Biochemist: The target is a winged helix-turn-helix transcriptional regulator from a Chthoniobacterales bacterium: MKCIGPTITTADIKRWKDEVLFSPQLEEFAEFLGLVGNGTRLKIVFLLTEFKELCVCDLAEILDLSVSAVSQQLARLRTFGLLKSRRENQTIFYSIADTRNVKLLKGRFDRILEDHSAQ

The starting design is a 65-residue minibinder: SYEERYYYLLYFLRQALRNFIAANNDDDDDGDDRRDGFLDGNEDIIRFLADAIEDYVQYYLSYLS

This is the structural model for those sequences.
């Protein structure tokens, strides 16, 4: 069986592979998609865009998850570099560190909030 | 051309998203059928992020040009 052929030229395909797909920016965005392509992690990102910063207990209460479950997801987000943290006494507060990729989501989050308001 | 690059990137990133969601989805217990929530299923997540991907592709192509 033959591959269903691409709709672009062979030269364009090669150029895109050699010049575009090795871009650190595109690779970072693809990794970002993998990270937020999980409902719990995406909801965490949404909440942190709305509340500036939250602790793990805030997130656990809102999401109806255990602190342990939320902590695991926060660790994955932080390892990617998406989150910042600060300690205040015995509490760690999380906020968004990567604003470019999150800005792309912010417009979509705002549409959802607007739709709920018009309910 | 711009349109060819646009549709290629759009397709590539949307396929990567579907693969990531299939691989990364937590097992949800569905003992409750109430679904009035934000991002409650894989298709809702895919649909939401697919729109963000379109915005990113426009940004990225402007960055390259």
């Amino acid at each position: 069986m033959k591959c269903i052929g691409p709709t672009i030229t062979t030269a364009d395909i090669k150029r895109w592979k050699d010049e575009v797909l090795f871009s650190p920016q595109l690779e970072e965005f693809a990794e970002f998609l993998g990270l937020v392509g999980n409902g719990t992690r995406l909801k965490i990102v949404f909440l942190l865009t709305e509340f500036k910063e939250l602790c793990v207990c805030d997130l656990a209460e809102i999401l109806d998850l255990s602190v342990s479950a939320v902590s695991q997801q926060l660790a994955r987000l932080r390892t990617f570099g998406l989150l910042k943290s600060r300690r205040e006494n015995q509490t760690i507060f999380y906020s968004i560190a990567d604003t470019r990729n999150v800005k792309l989501l912010k417009g979509r989050f705002d549409r959802i909030l607007e739709d709920h308001s018009a309910q | 051309s711009y349109e060819e690059r646009y549709y290629y990137l759009l397709y590539f990133l949307r396929q990567a998203l579907r693969n990531f969601i299939a691989a990364n989805n937590d097992d949800d217990d569905d003992g409750d059928d109430r679904r009035d929530g934000f991002l409650d299923g894989n298709e809702d997540i895919i649909r939401f992020l697919a729109d963000a991907i379109e915005d990113y592709v426009q940004y990225y192509l402007s960055y390259l040009s």

Where do they meet?

Structural biologist: Two binder helices and the loop between them cover a mostly helical site. The target offers hydrophobic side chains, including L26, F29, L33, L42, L105 and F109, alongside charged ones such as K43 and R108. All the structures and binding effects we discuss are computed predictions, not experimental measurements.

Biochemist: Take the starting design as the parent sequence. What does the binder mutation Y59W do?

Structural biologist: It is computed to be strongly favorable. On the second helix, both rings lie against target R100, but tryptophan may give the arginine a broader face to rest on. Binder D51 also gains a salt bridge to target R108. W59 joins the parent sequence.

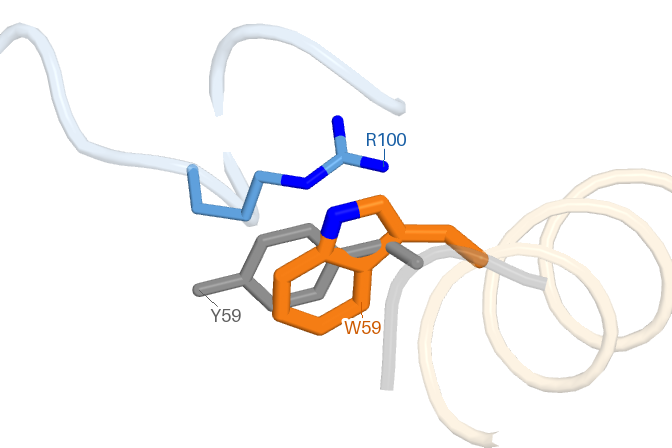
Y59W beside target R100, with the old side chain gray, the new one orange and the target blue. Only one of the repeated predictions is pictured each time, with dashes for its possible hydrogen bonds; the description keeps to bonds found in a majority of the models.

Biochemist: What about F38Y, in the connecting loop?

Structural biologist: That is computed to be unfavorable. Phenylalanine nestles against target F46, F109 and I112, whereas tyrosine finds no lasting contact. Its hydroxyl probably suits this oily patch poorly, and F38 stays.

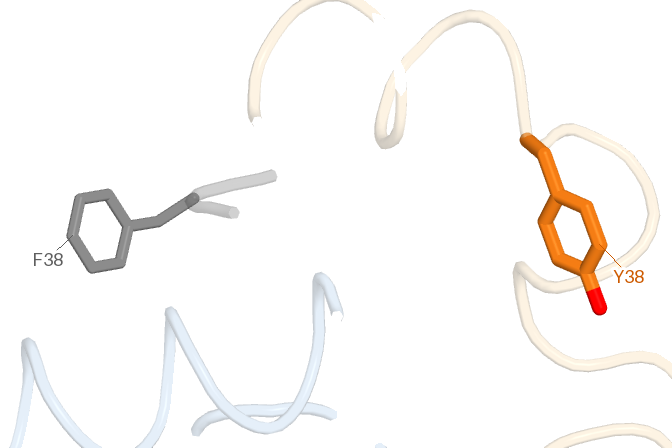
F38Y, with the old binder laid onto the new pose and no target residue close enough to draw.

Biochemist: And Y60F, on the second helix?

Structural biologist: The computed effect is unfavorable. Phenylalanine still touches target Q25 and L26, but loses tyrosine's hydrogen bonds to target S23 and the E19 backbone. The hydroxyl appears useful here because it has polar partners, and Y60 is kept.

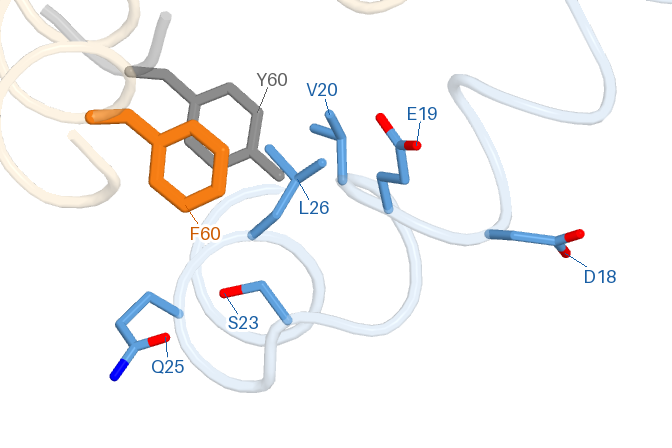
Y60F among target E19, V20, S23, Q25 and L26.

Biochemist: How does Y56N fare, a turn earlier?

Structural biologist: It is computed to be strongly unfavorable. Y56 lies against target L26, F29 and L104 while hydrogen bonding to the Q25 backbone. Asparagine is probably too short and polar to do both jobs, though the mutant cannot be placed reliably enough to check.

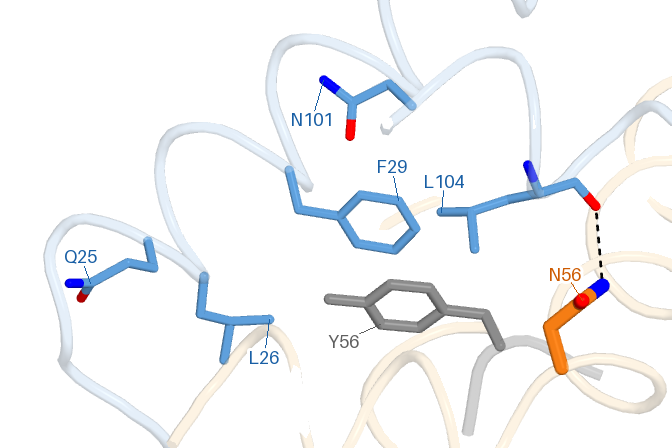
Y56N with target Q25, L26, F29 and L104.

Biochemist: What happens with L17I, on the first helix?

Structural biologist: This too is computed to be very unfavorable. L17 only grazes target L33 and G37, and the mutant has no trustworthy docked arrangement, so contacts do not explain it. Branching nearer the backbone might disturb the binder's own packing.

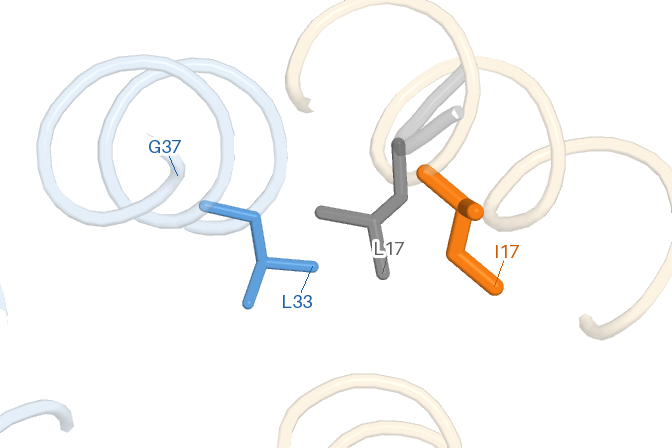
L17I near target L33 and G37.

Biochemist: Back at position 60, what does Y60V do?

Structural biologist: Its computed effect is strongly unfavorable. How this mutant sits is uncertain, but valine lacks both the hydroxyl and the ring that meets target Q25 and L26. Since phenylalanine costs less, the ring probably contributes in its own right.

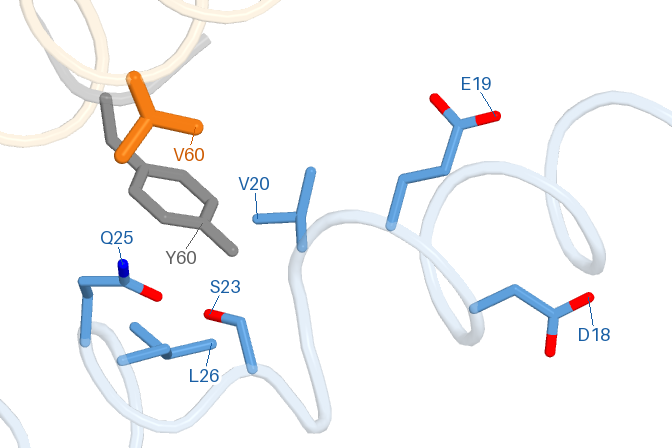
Y60V with target E19, V20, S23, Q25 and L26.

Biochemist: And Y8K, early in the first helix?

Structural biologist: The mutation is computed to be unfavorable. Tyrosine rests on target W16 and V20, while lysine keeps only W16. A flexible, charged chain seems a poorer cover for that nonpolar surface.

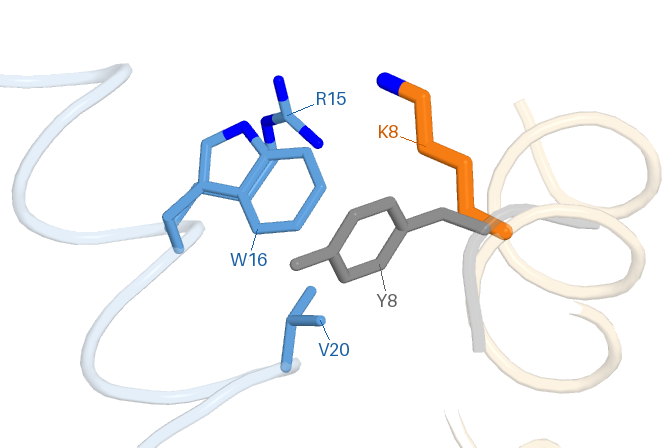
Y8K beside target R15, W16 and V20.

Biochemist: What about nearby R5M?

Structural biologist: It is also computed to be unfavorable. R5 touches target R15, W16 and V20 and forms a salt bridge with E19; methionine retains only W16. Removing a positive charge near target R15 apparently fails to repay those losses. The parent sequence still carries just Y59W.

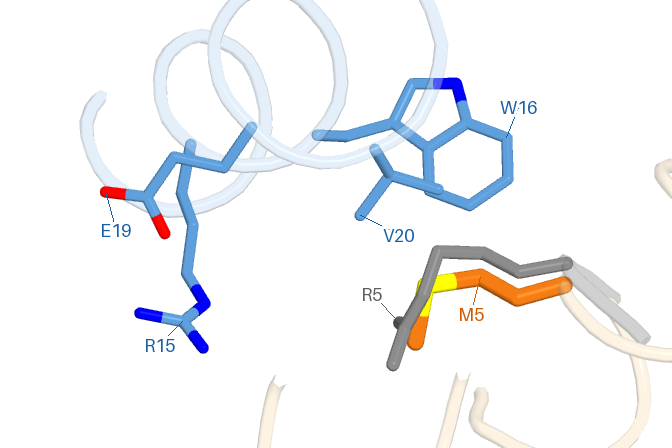
R5M with target R15, W16, E19 and V20.

Biochemist: How does A52V compare, on the second helix?

Structural biologist: It is computed to be favorable. Alanine touches target L104, whereas valine meets L105 and R108. A little more hydrophobic bulk plausibly fills spare room, and the other contacts hold. V52 enters the parent sequence.

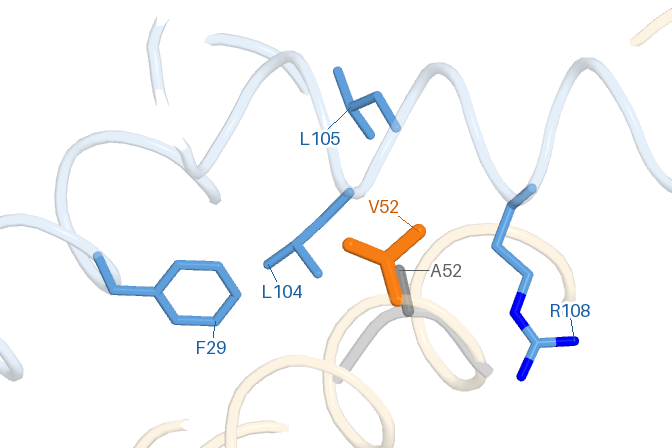
A52V among target F29, L104, L105 and R108.

Biochemist: And V52W at that same position?

Structural biologist: Tryptophan is computed to be strongly unfavorable. It reaches more of the target, including F29, F32, L33 and V36, but gives up R108, and binder R5 loses its salt bridge to target E19. The ring may overfill the space and shift the binder, so extra contacts need not mean a better fit. V52 remains.

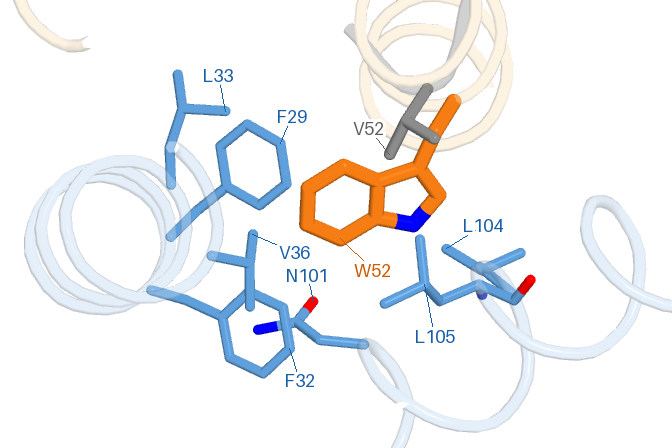
V52W with target F29, F32, L33, V36, L104 and L105.

Biochemist: What does L9F do on the first helix?

Structural biologist: The computed result is very unfavorable. Phenylalanine keeps leucine's contact with target L26 and adds E19 and V20. Meanwhile, binder R5 loses target W16 and V20, and binder Y60 no longer rests against target E19. The ring may be crowding out its neighbors.

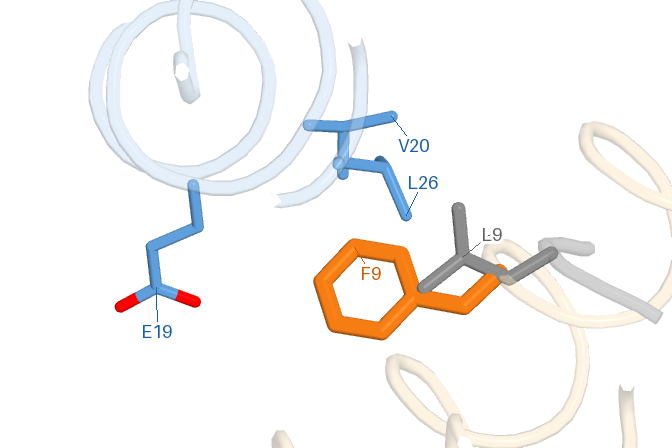
L9F beside target E19, V20 and L26.

Biochemist: Further along that helix, what about F20S?

Structural biologist: It is computed to be roughly neutral. Phenylalanine covers target A30, L33 and G34, while serine merely brushes G34. New contacts may compensate, including a hydrogen bond from binder N24 to target R41. The parent sequence keeps F20.

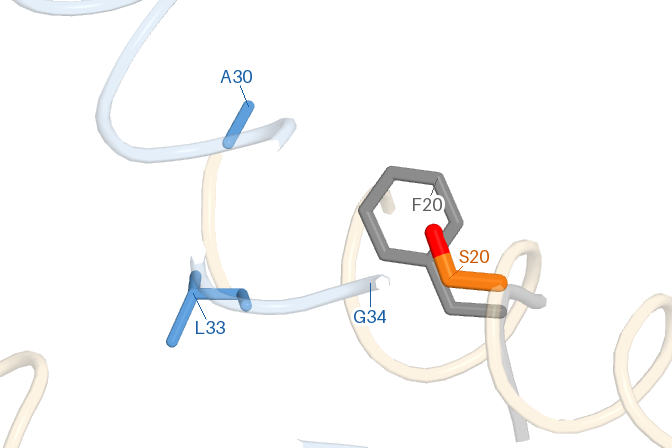
F20S near target A30, L33 and G34.

Biochemist: And F48N, on the second helix?

Structural biologist: That is computed to be strongly unfavorable. F48 sits among target L42, L105, R108, F109 and I112, of which asparagine reaches only I112. A small polar group probably leaves this largely hydrophobic pocket unfilled.

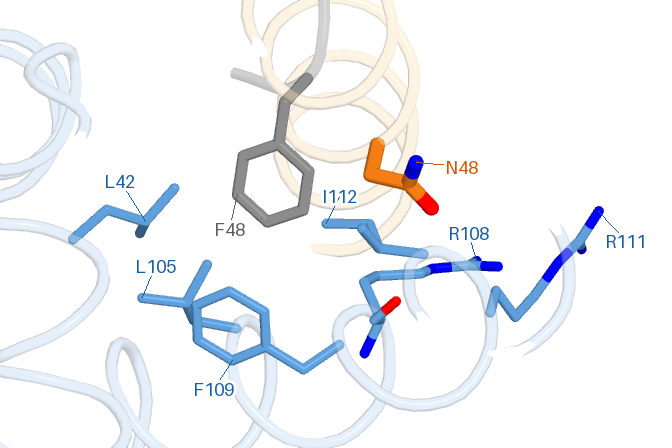
F48N with target L42, L105, R108, F109 and I112.

Biochemist: Returning to position 17, how does L17E fare?

Structural biologist: Glutamate is computed to be very unfavorable. Like leucine, it hardly meets target L33, so direct contacts explain little, although binder R5 and Y8 lose contacts farther away. Taken with L17I, this suggests that leucine supports the binder's fold or helix placement.

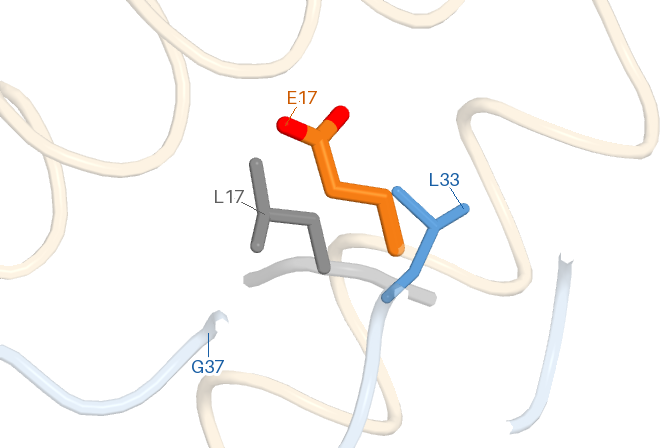
L17E near target L33 and G37.

Biochemist: What about Y56V?

Structural biologist: It is computed to be strongly unfavorable. As with asparagine, no dependable complex emerges. Hydrophobicity alone seems insufficient: spanning target L26, F29 and L104 while bonding to the Q25 backbone probably takes tyrosine's reach.

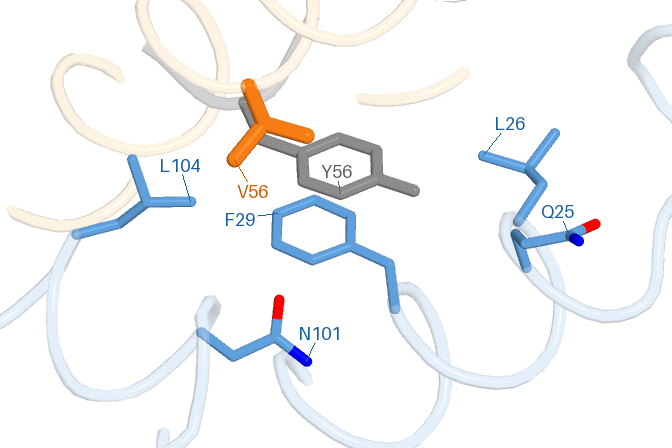
Y56V with target Q25, L26, F29 and L104.

Biochemist: And F48W?

Structural biologist: The computed effect is strongly unfavorable. Tryptophan keeps target R108 and I112 but loses L42, L105 and F109. It may be too large to seat itself, so this pocket appears to select for shape as well as hydrophobicity.

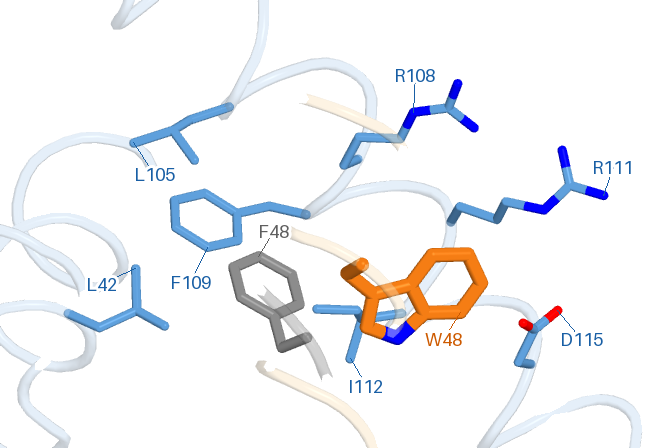
F48W among target L42, L105, R108, F109 and I112.

Biochemist: What does I21V do, on the first helix?

Structural biologist: It is computed to be favorable. Both residues touch target G37, while binder I45 trades target L42 for G37. The smaller side chain might allow a closer approach to the glycine, but the contacts give no clear explanation. V21 joins the parent sequence.

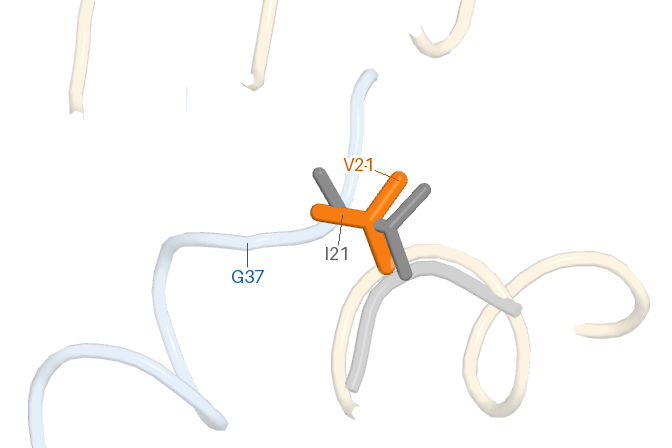
I21V beside target G37.

Biochemist: How about G31A, in the loop?

Structural biologist: It is computed to make essentially no difference. Neither residue holds a steady contact with the target, which fits that result. G31 stays.

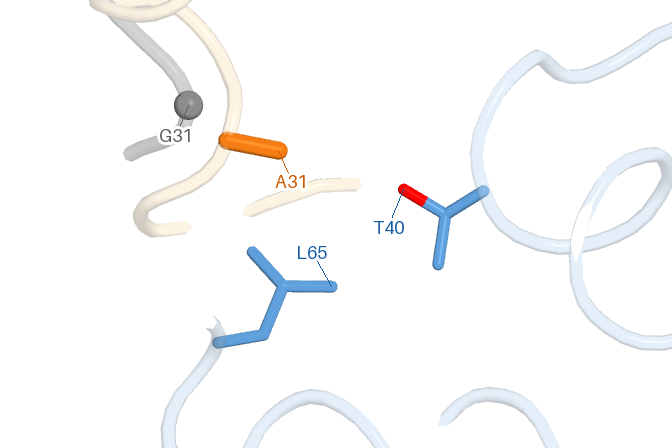
G31A with target T40 and L65.

Biochemist: Which design comes out best overall?

Structural biologist: The one carrying I21V, A52V and Y59W: SYEERYYYLLYFLRQALRNFVAANNDDDDDGDDRRDGFLDGNEDIIRFLADVIEDYVQWYLSYLS

It is computed to be far more favorable than the start, and its interface is predicted with confidence.

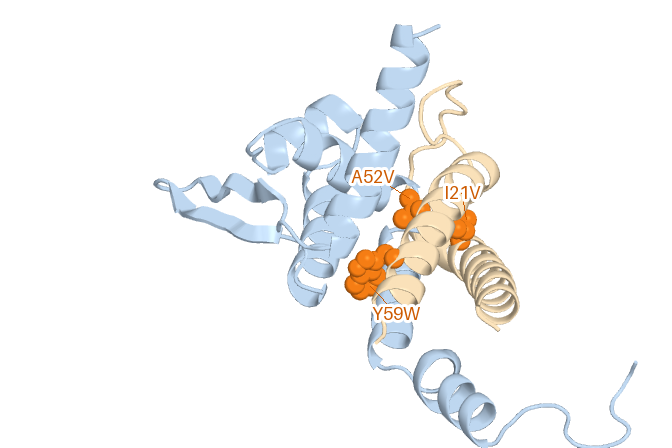
The whole final complex, with the target pale blue, the binder pale orange and the side chains that differ from the start as orange spheres.

Biochemist: So what does this target want from a binder?

Structural biologist: The predictions favor well-fitted aromatics. Phenylalanine suits binder positions 38 and 48, against the hydrophobic patch around target F109 and I112. Tyrosine suits 56 and 60, where packing combines with hydrogen bonding, and tryptophan suits 59, beside target R100. Compact valines are preferred at binder positions 21 and 52. On the first helix, R5, Y8 and L9 cover the region of target W16, V20 and L26, and binder L17 is worth keeping despite its marginal contact.

The predictions disfavor oversized rings at binder positions 9, 48 and 52, small replacements at 48, 56 and 60, and adding a hydroxyl at 38 or removing the one at 60.